# Mutating a minibinder against an iron-containing alcohol dehydrogenase

The target is an iron-containing alcohol dehydrogenase from Eubacteriales.

Target sequence: MKQALNLPKKIYFKTGSAPVALRELSDIYHCNRALLITDPKLYLAGVAAPVVDQLRHQGIRVAEYFTIGETVSYEDLRGALPKLNEFQPDVILGVGGENALSAAKALLALYVDSELDLTAAADDSHLIPACDKAKLVLIAADCTSGAQTSPFAVLKDDEGEIRVLKSIYLLPELSITDADFTQWLTAEGIKNGALKVLSFAVRTYLDPNCTEFTNGLLVDAISLLLKDTKAAMHGNPAAREHLHNAAALVGAACGSVLDTVTTDLPNFPTNEERPTGDNDIRCANLAEQLGFHDCRAFLANCDALAML

Starting binder sequence: MDEELRDFLKDRDNPEEVLRKLEKAKADYRAGKIDIVELAERYLKIFYDTGPGAEAIEVAVRQFQRFLREFAAEN

All structures and binding effects described here are inferred by computation, not observed in experiments.

## 1. E41W+A54L

What happens when the binder takes two larger, hydrophobic side chains, E41W in helix 3 and A54L in helix 4? Predicted affinity decreases sharply relative to the starting design.

Binder Glu41 originally forms a salt bridge with target Lys41, while binder Ala54 only grazes target Thr67. The mutant cannot be placed reliably on the target, so its contacts are unknown. Losing the charge pair is a plausible cause, though the two mutations are not separated here. The starting design remains the parent, the best design so far and the basis for the next mutant.

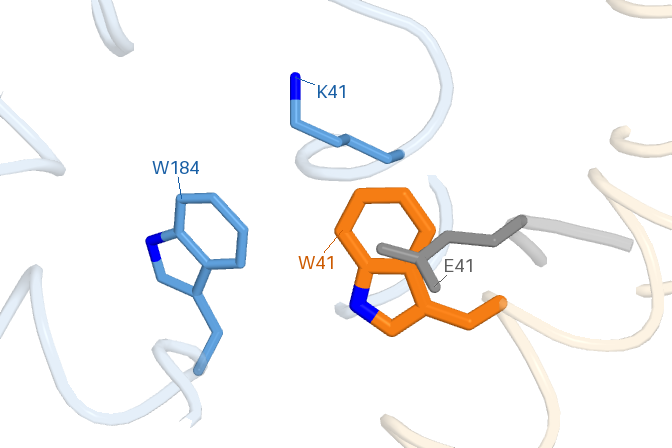
E41W beside target Lys41 and Trp184, with the old side chain in gray, the new one in orange and target residues in blue. Only one of the repeated predictions is pictured each time, with dashes for its possible hydrogen bonds; the text follows the consensus of the predictions, so the two can differ.

## 2. E41D+A54Q

How do polar choices at the same positions, E41D+A54Q, compare? This pair is predicted to stabilize the complex.

Binder Asp41 is shorter than glutamate but keeps the negative charge and the salt bridge to target Lys41. Binder Gln54 reaches further than alanine, resting against target Thr67 and hydrogen bonding to its backbone and to target Tyr65. Those new bonds are a likely source of the gain, although neither mutation is tested alone. Both are carried forward.

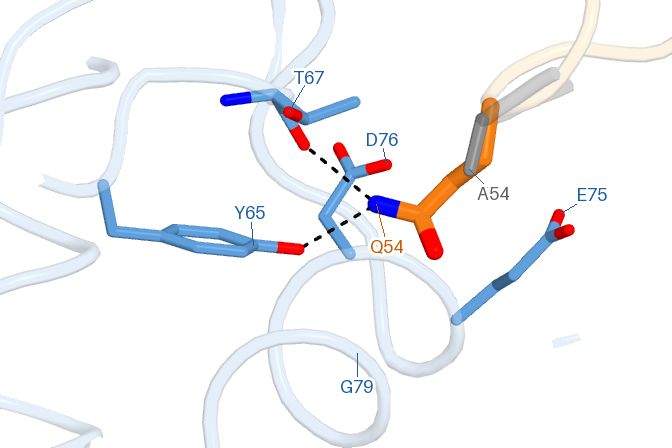
A54Q with target Tyr65, Thr67, Glu75, Asp76 and Gly79.

## 3. D41N+V61I

Do two conservative mutations, D41N in helix 3 and V61I in helix 4, make a difference? Together they are expected to reduce affinity greatly.

In the parent, binder Asp41 pairs with target Lys41, and binder Val61 sits against target Tyr43, Leu44 and Phe66. Asparagine removes the charge, and isoleucine adds a carbon where space may be tight. Either could be responsible, and the mutant yields no dependable bound structure to inspect. The parent is kept.

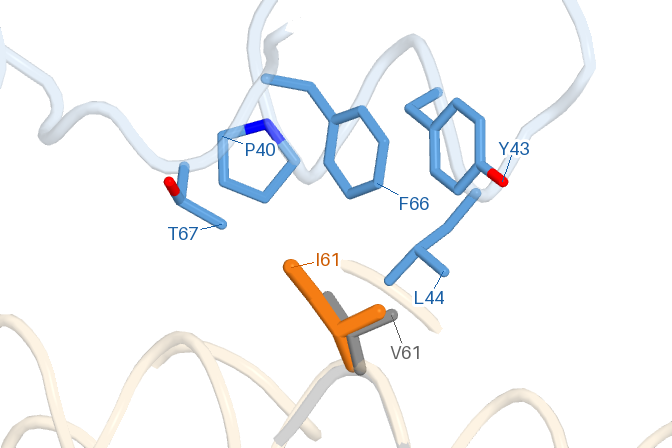
V61I with target Pro40, Tyr43, Leu44, Phe66 and Thr67.

## 4. V61M

What does V61M do on its own? It is predicted to destabilize the complex severely, so valine stays.

Methionine is hydrophobic, which in principle suits the patch of target Tyr43, Leu44 and Phe66 that binder Val61 covers. Yet no convincing binding arrangement emerges. The likely lesson is that shape matters here too: a long side chain may not fit where a short, branched one lets helix 4 lie close.

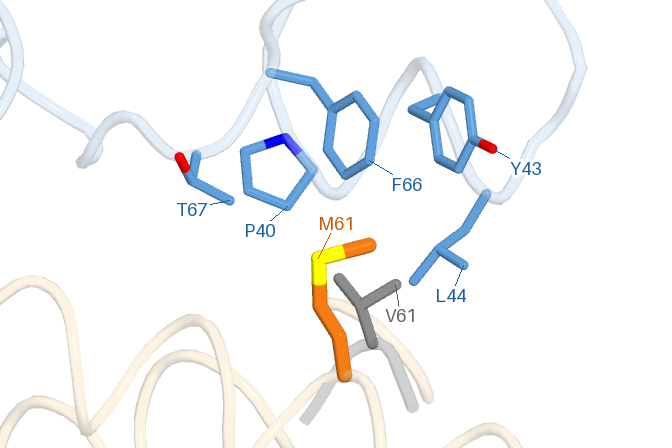
V61M among target Pro40, Tyr43, Leu44, Phe66 and Thr67.

## 5. D41W

And if D41W is the only mutation? Predicted affinity falls steeply, and the parent stands.

Tryptophan cannot reproduce the salt bridge from binder Asp41 to target Lys41, and the mutant's position on the target becomes uncertain. This suggests that tryptophan alone could account for the first mutant's result. Since it both removes charge and adds bulk, the two effects cannot be told apart.

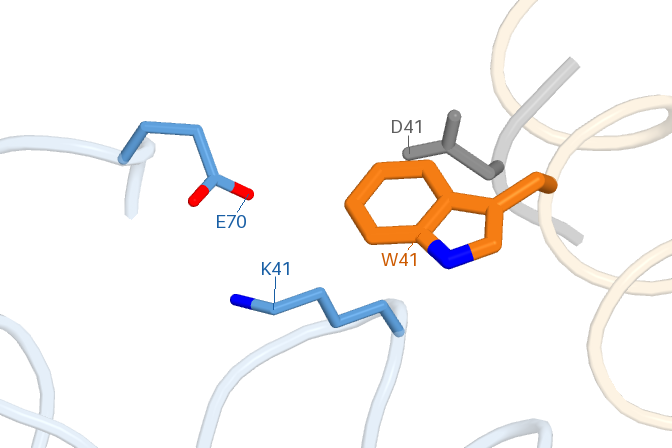
D41W with target Lys41 and Glu70.

## 6. E58Y

What comes of putting an aromatic ring on helix 4 with E58Y? The mutation is expected to reduce affinity.

Binder Glu58 only brushes target Thr67, whereas Tyr58 lies against it, and binder Gln54 gains a hydrogen bond to target Asp76. These added contacts do not explain the decline, a reminder that more contact need not mean a better design. Glu58 is retained.

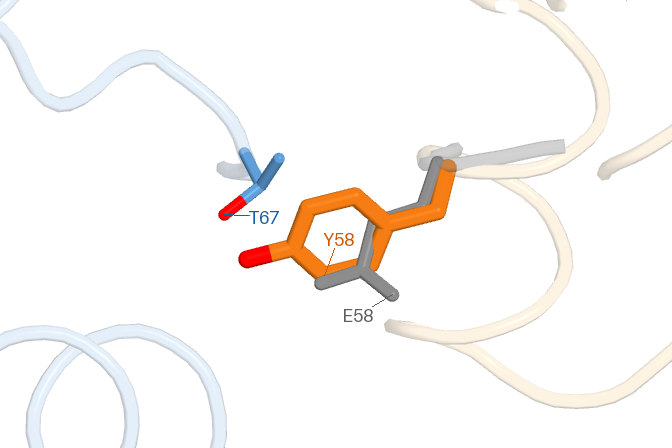
E58Y beside target Thr67.

## 7. Y48E

How does the opposite exchange, Y48E, fare in helix 3? Predicted affinity increases, and this mutant becomes the parent.

Neither tyrosine nor glutamate at binder position 48 holds a steady contact with the target, so direct interactions offer no explanation. Trading a large ring for a charged, well-hydrated side chain might suit the binder's surface or its longer-range electrostatics, but that is conjecture.

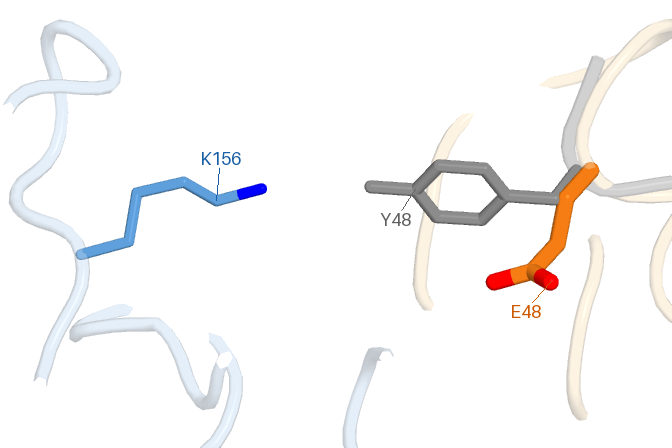
Y48E with target Lys156.

## 8. V61L

Is leucine interchangeable with valine in V61L? The swap is predicted to destabilize the complex greatly and is not kept.

In this parent, binder Val61 nestles against target Leu44 and Phe66; with leucine, there is no trustworthy model of the bound state. Leucine is one carbon larger and branches further from the backbone. As with methionine, a site with little spare room would explain the result.

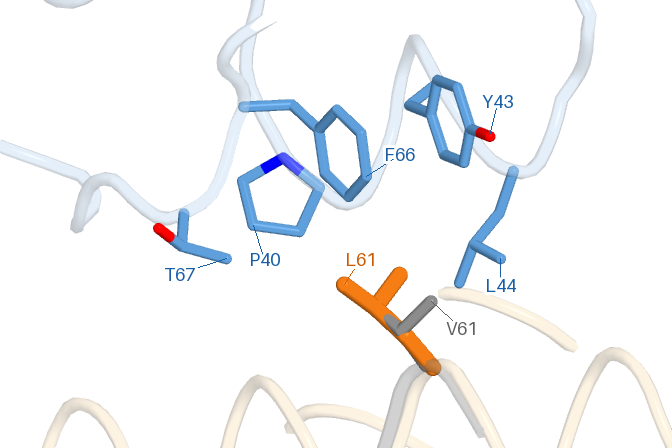
V61L with target Pro40, Tyr43, Leu44, Phe66 and Thr67.

## 9. L68K

What follows when L68K places a positive charge further along helix 4? It is expected to enhance affinity and is carried forward.

At this stage neither Leu68 nor Lys68 of the binder touches the target consistently, which leaves the gain unexplained by contacts. Lysine is comfortable in helices and in water, so it may suit a peripheral position better than leucine does.

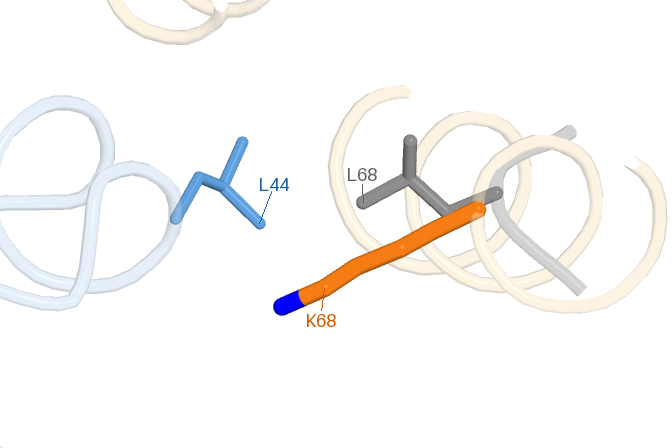
L68K with target Leu44.

## 10. E4D+I46T+D49E+F64V

What is the net effect of E4D+I46T+D49E+F64V, spread across helices 1, 3 and 4? The combination is predicted to stabilize the complex.

Binder positions 4, 46 and 49 have no lasting target contact before or after. Binder Val64 still meets target Leu44, as the larger phenylalanine did. Elsewhere, binder Ile36, Val37 and Gln54 gain packing against target Ala45, Lys41 and Glu75, respectively. The helices may be settling a little differently, but no single mutation can take the credit. All four enter the parent.

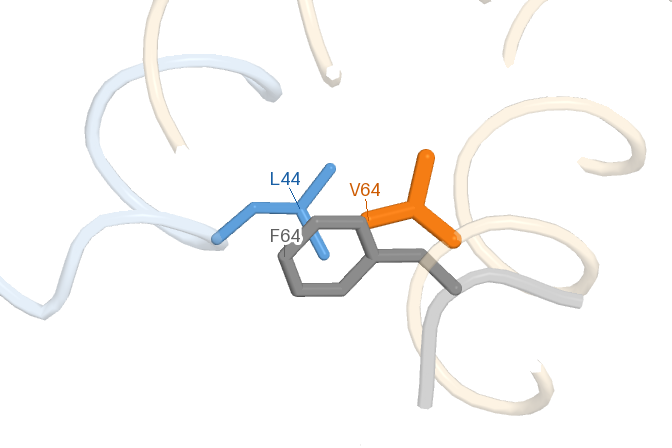
F64V beside target Leu44.

## 11. Q54F

What if Q54F exchanges an amide for an aromatic ring? Predicted affinity decreases.

Binder Gln54 now hydrogen bonds to target Tyr65, Asp76 and the backbone of Thr67. Phenylalanine keeps the packing against target Thr67 and Glu75 and adds Gly79, but its ring cannot make those bonds. Binder Val37 and Leu44 also lose touch with target Lys41. This polar site appears to value hydrogen bonds over nonpolar coverage, and glutamine stays.

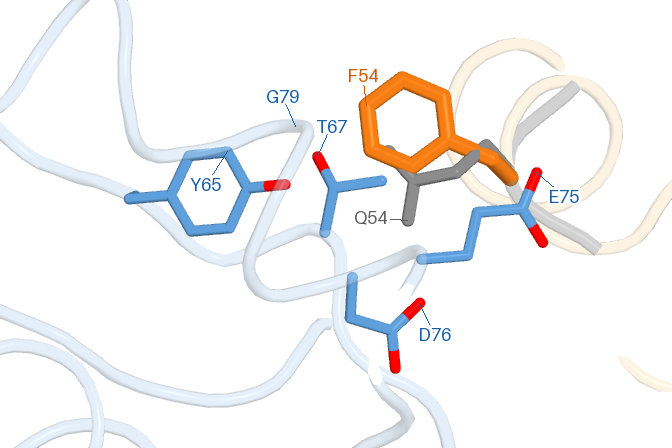
Q54F with target Tyr65, Thr67, Glu75, Asp76 and Gly79.

## 12. L44Y+E48Y

How does helix 3 respond to two tyrosines, L44Y+E48Y? They are expected to reduce affinity by a wide margin, and neither is kept.

Binder Leu44 fits against target Pro40 and Lys41, whereas Tyr44 merely skims target Pro40 and Gly69. Binder position 48 loses its faint contact with target Gly69. Binder Gln54 gains a hydrogen bond to target Thr67, evidently without compensating. Poorer packing at position 44 probably contributes, but E48Y also reverses an earlier gain, so the cost may be shared.

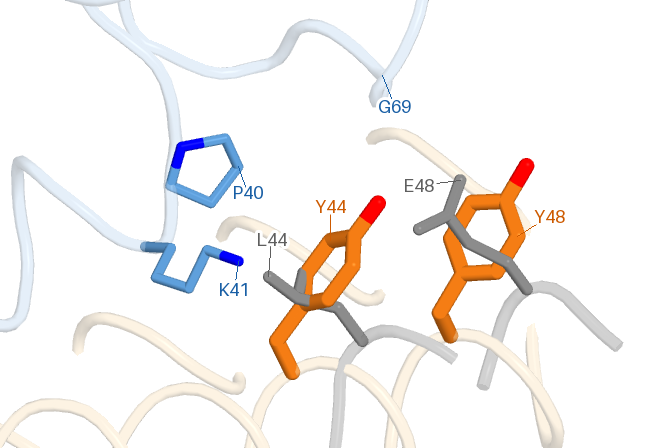
L44Y+E48Y with target Pro40, Lys41 and Gly69.

## 13. V61Y

What does an aromatic side chain bring in V61Y? A large decrease in predicted affinity follows, leaving the parent unchanged.

Binder Val61 contacts target Tyr43, Leu44 and Phe66, so one might imagine tyrosine pairing with the neighboring rings. Instead, the mutant finds no well-defined place on the target. Crowding is again the simplest inference, since every replacement tried here is larger than valine.

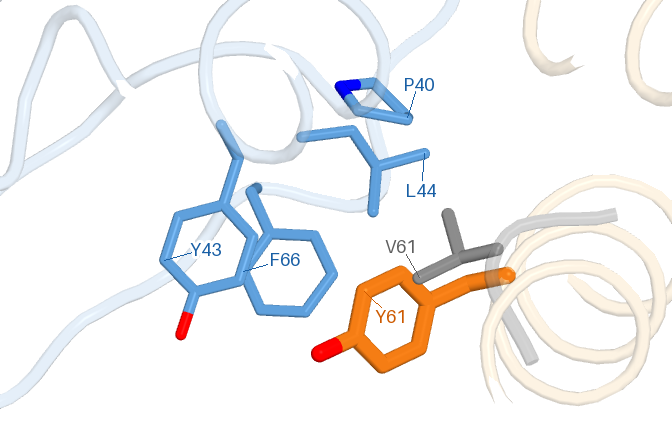
V61Y among target Pro40, Tyr43, Leu44 and Phe66.

## 14. I36V+Q54R

Where does I36V+Q54R lead, trimming a side chain in helix 3 and adding a charge in helix 4? It is predicted to destabilize the complex.

Binder Val36 preserves the contact with target Ala45. Binder Arg54 keeps glutamine's hydrogen bonds to target Tyr65 and the Thr67 backbone, but loses the one to Asp76 despite their opposite charges. Binder Ala40 gains contact with target Lys41, while binder Ile57 parts from target Ile68. Arginine may be too long for this geometry, although I36V could also contribute. The parent is retained.

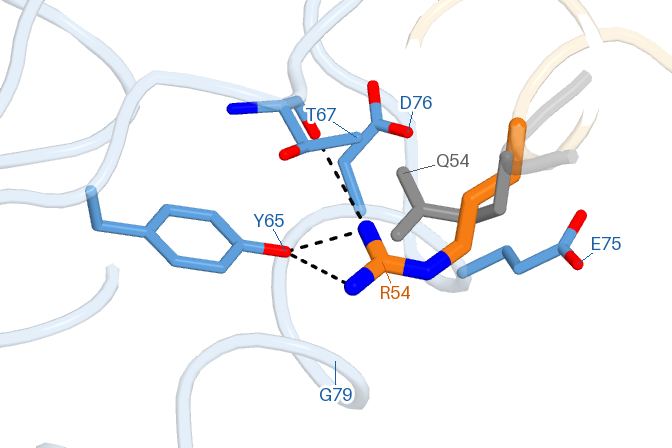
Q54R with target Tyr65, Thr67, Glu75, Asp76 and Gly79.

## 15. L44M+E48S

What about a flexible methionine and a small serine in helix 3, L44M+E48S? Predicted affinity decreases, and both are set aside.

Binder Met44 reaches target Pro40 but gives up leucine's contact with target Lys41, and binder Ser48 lacks glutamate's light touch on target Gly69. Binder Ala40 shifts from target Leu44 to target Lys41. Leucine's shape may fit best, but both mutants at position 44 also remove Glu48, so that reading is tentative.

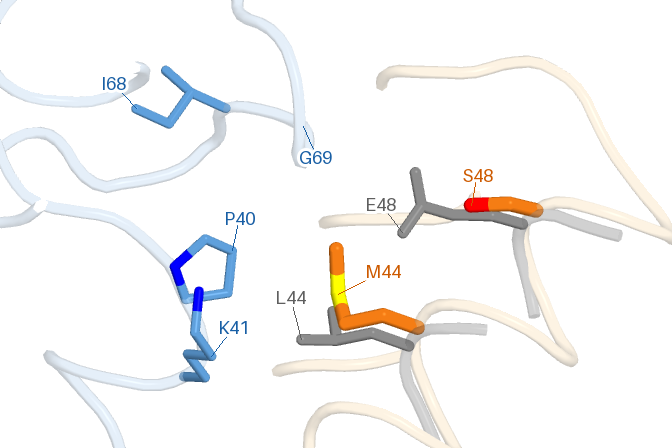
L44M+E48S with target Pro40, Lys41, Ile68 and Gly69.

## 16. Q54Y+E58T

How do two hydroxyl-bearing residues, Q54Y+E58T, behave on helix 4? The pair is expected to reduce affinity sharply and is not adopted.

Binder Tyr54 still leans on target Thr67, but glutamine's hydrogen bonds and its packing with target Glu75 are gone. Binder Thr58 hardly reaches target Thr67, against which Glu58 rests in this parent. A hydroxyl at the end of a rigid ring seems a poor substitute for a flexible amide, though either mutation may add to the loss.

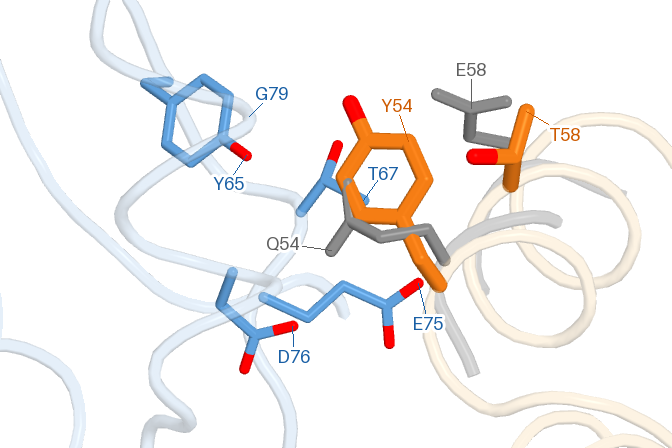
Q54Y+E58T with target Tyr65, Thr67, Glu75, Asp76 and Gly79.

## 17. E58R

Does reversing a charge with E58R matter? Predicted affinity is essentially unchanged, and the parent keeps Glu58.

Binder Glu58 lies against target Thr67, while Arg58 makes only glancing contact. Neither that packing nor the sign of the charge appears decisive. Given the earlier result with tyrosine, the position may simply prefer a flexible, water-friendly side chain.

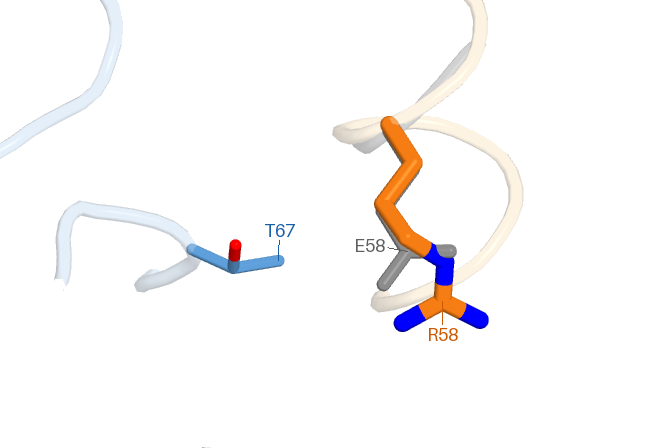
E58R beside target Thr67.

## The final design and what the target wants

The best design is mutant 10, which carries E4D+E41D+I46T+Y48E+D49E+A54Q+F64V+L68K. Its predicted affinity is far above that of the starting design, and its interface is modelled with confidence.

Final binder sequence: MDEDLRDFLKDRDNPEEVLRKLEKAKADYRAGKIDIVELADRYLKTFEETGPGQEAIEVAVRQVQRFKREFAAEN

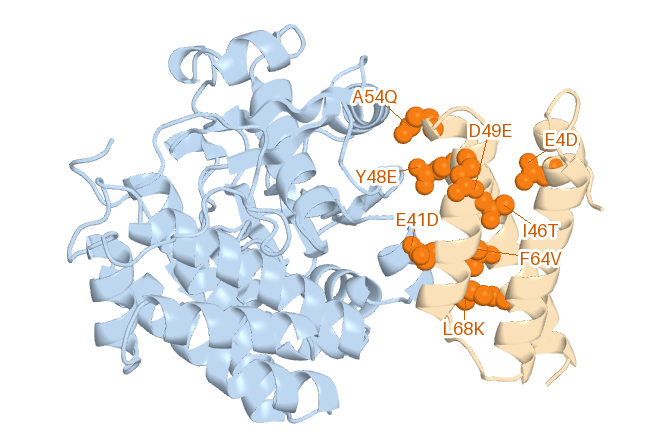
The final complex, with the target in pale blue, the binder in pale orange and side chains that differ from the start as orange spheres.

The predictions favor a closely fitted hydrophobic surface on binder helices 3 and 4. Binder Val61, against target Tyr43, Leu44 and Phe66, appears to need valine's compact shape. Binder Ala40, Val64 and Gln65 also surround target Leu44, whose backbone accepts a hydrogen bond from binder Lys68 in the final model. Aliphatic binder residues extend the surface: Leu44 and Ile57 cover target Pro40, Ile36 meets target Ala45, and Val37 meets target Lys41 and Trp184.

They also favor two polar anchors: an acidic side chain at binder position 41 to pair with target Lys41, and glutamine at binder position 54 to hydrogen bond with target Tyr65, Asp76 and the Thr67 backbone. At the margins, binder positions 48, 58 and 68 fare better with charged residues than with the aromatic or hydrophobic ones tried. The predictions argue against enlarging Val61, trading the acid at position 41 for a bulky neutral group, replacing Gln54 with a ring and, less certainly, altering binder Leu44.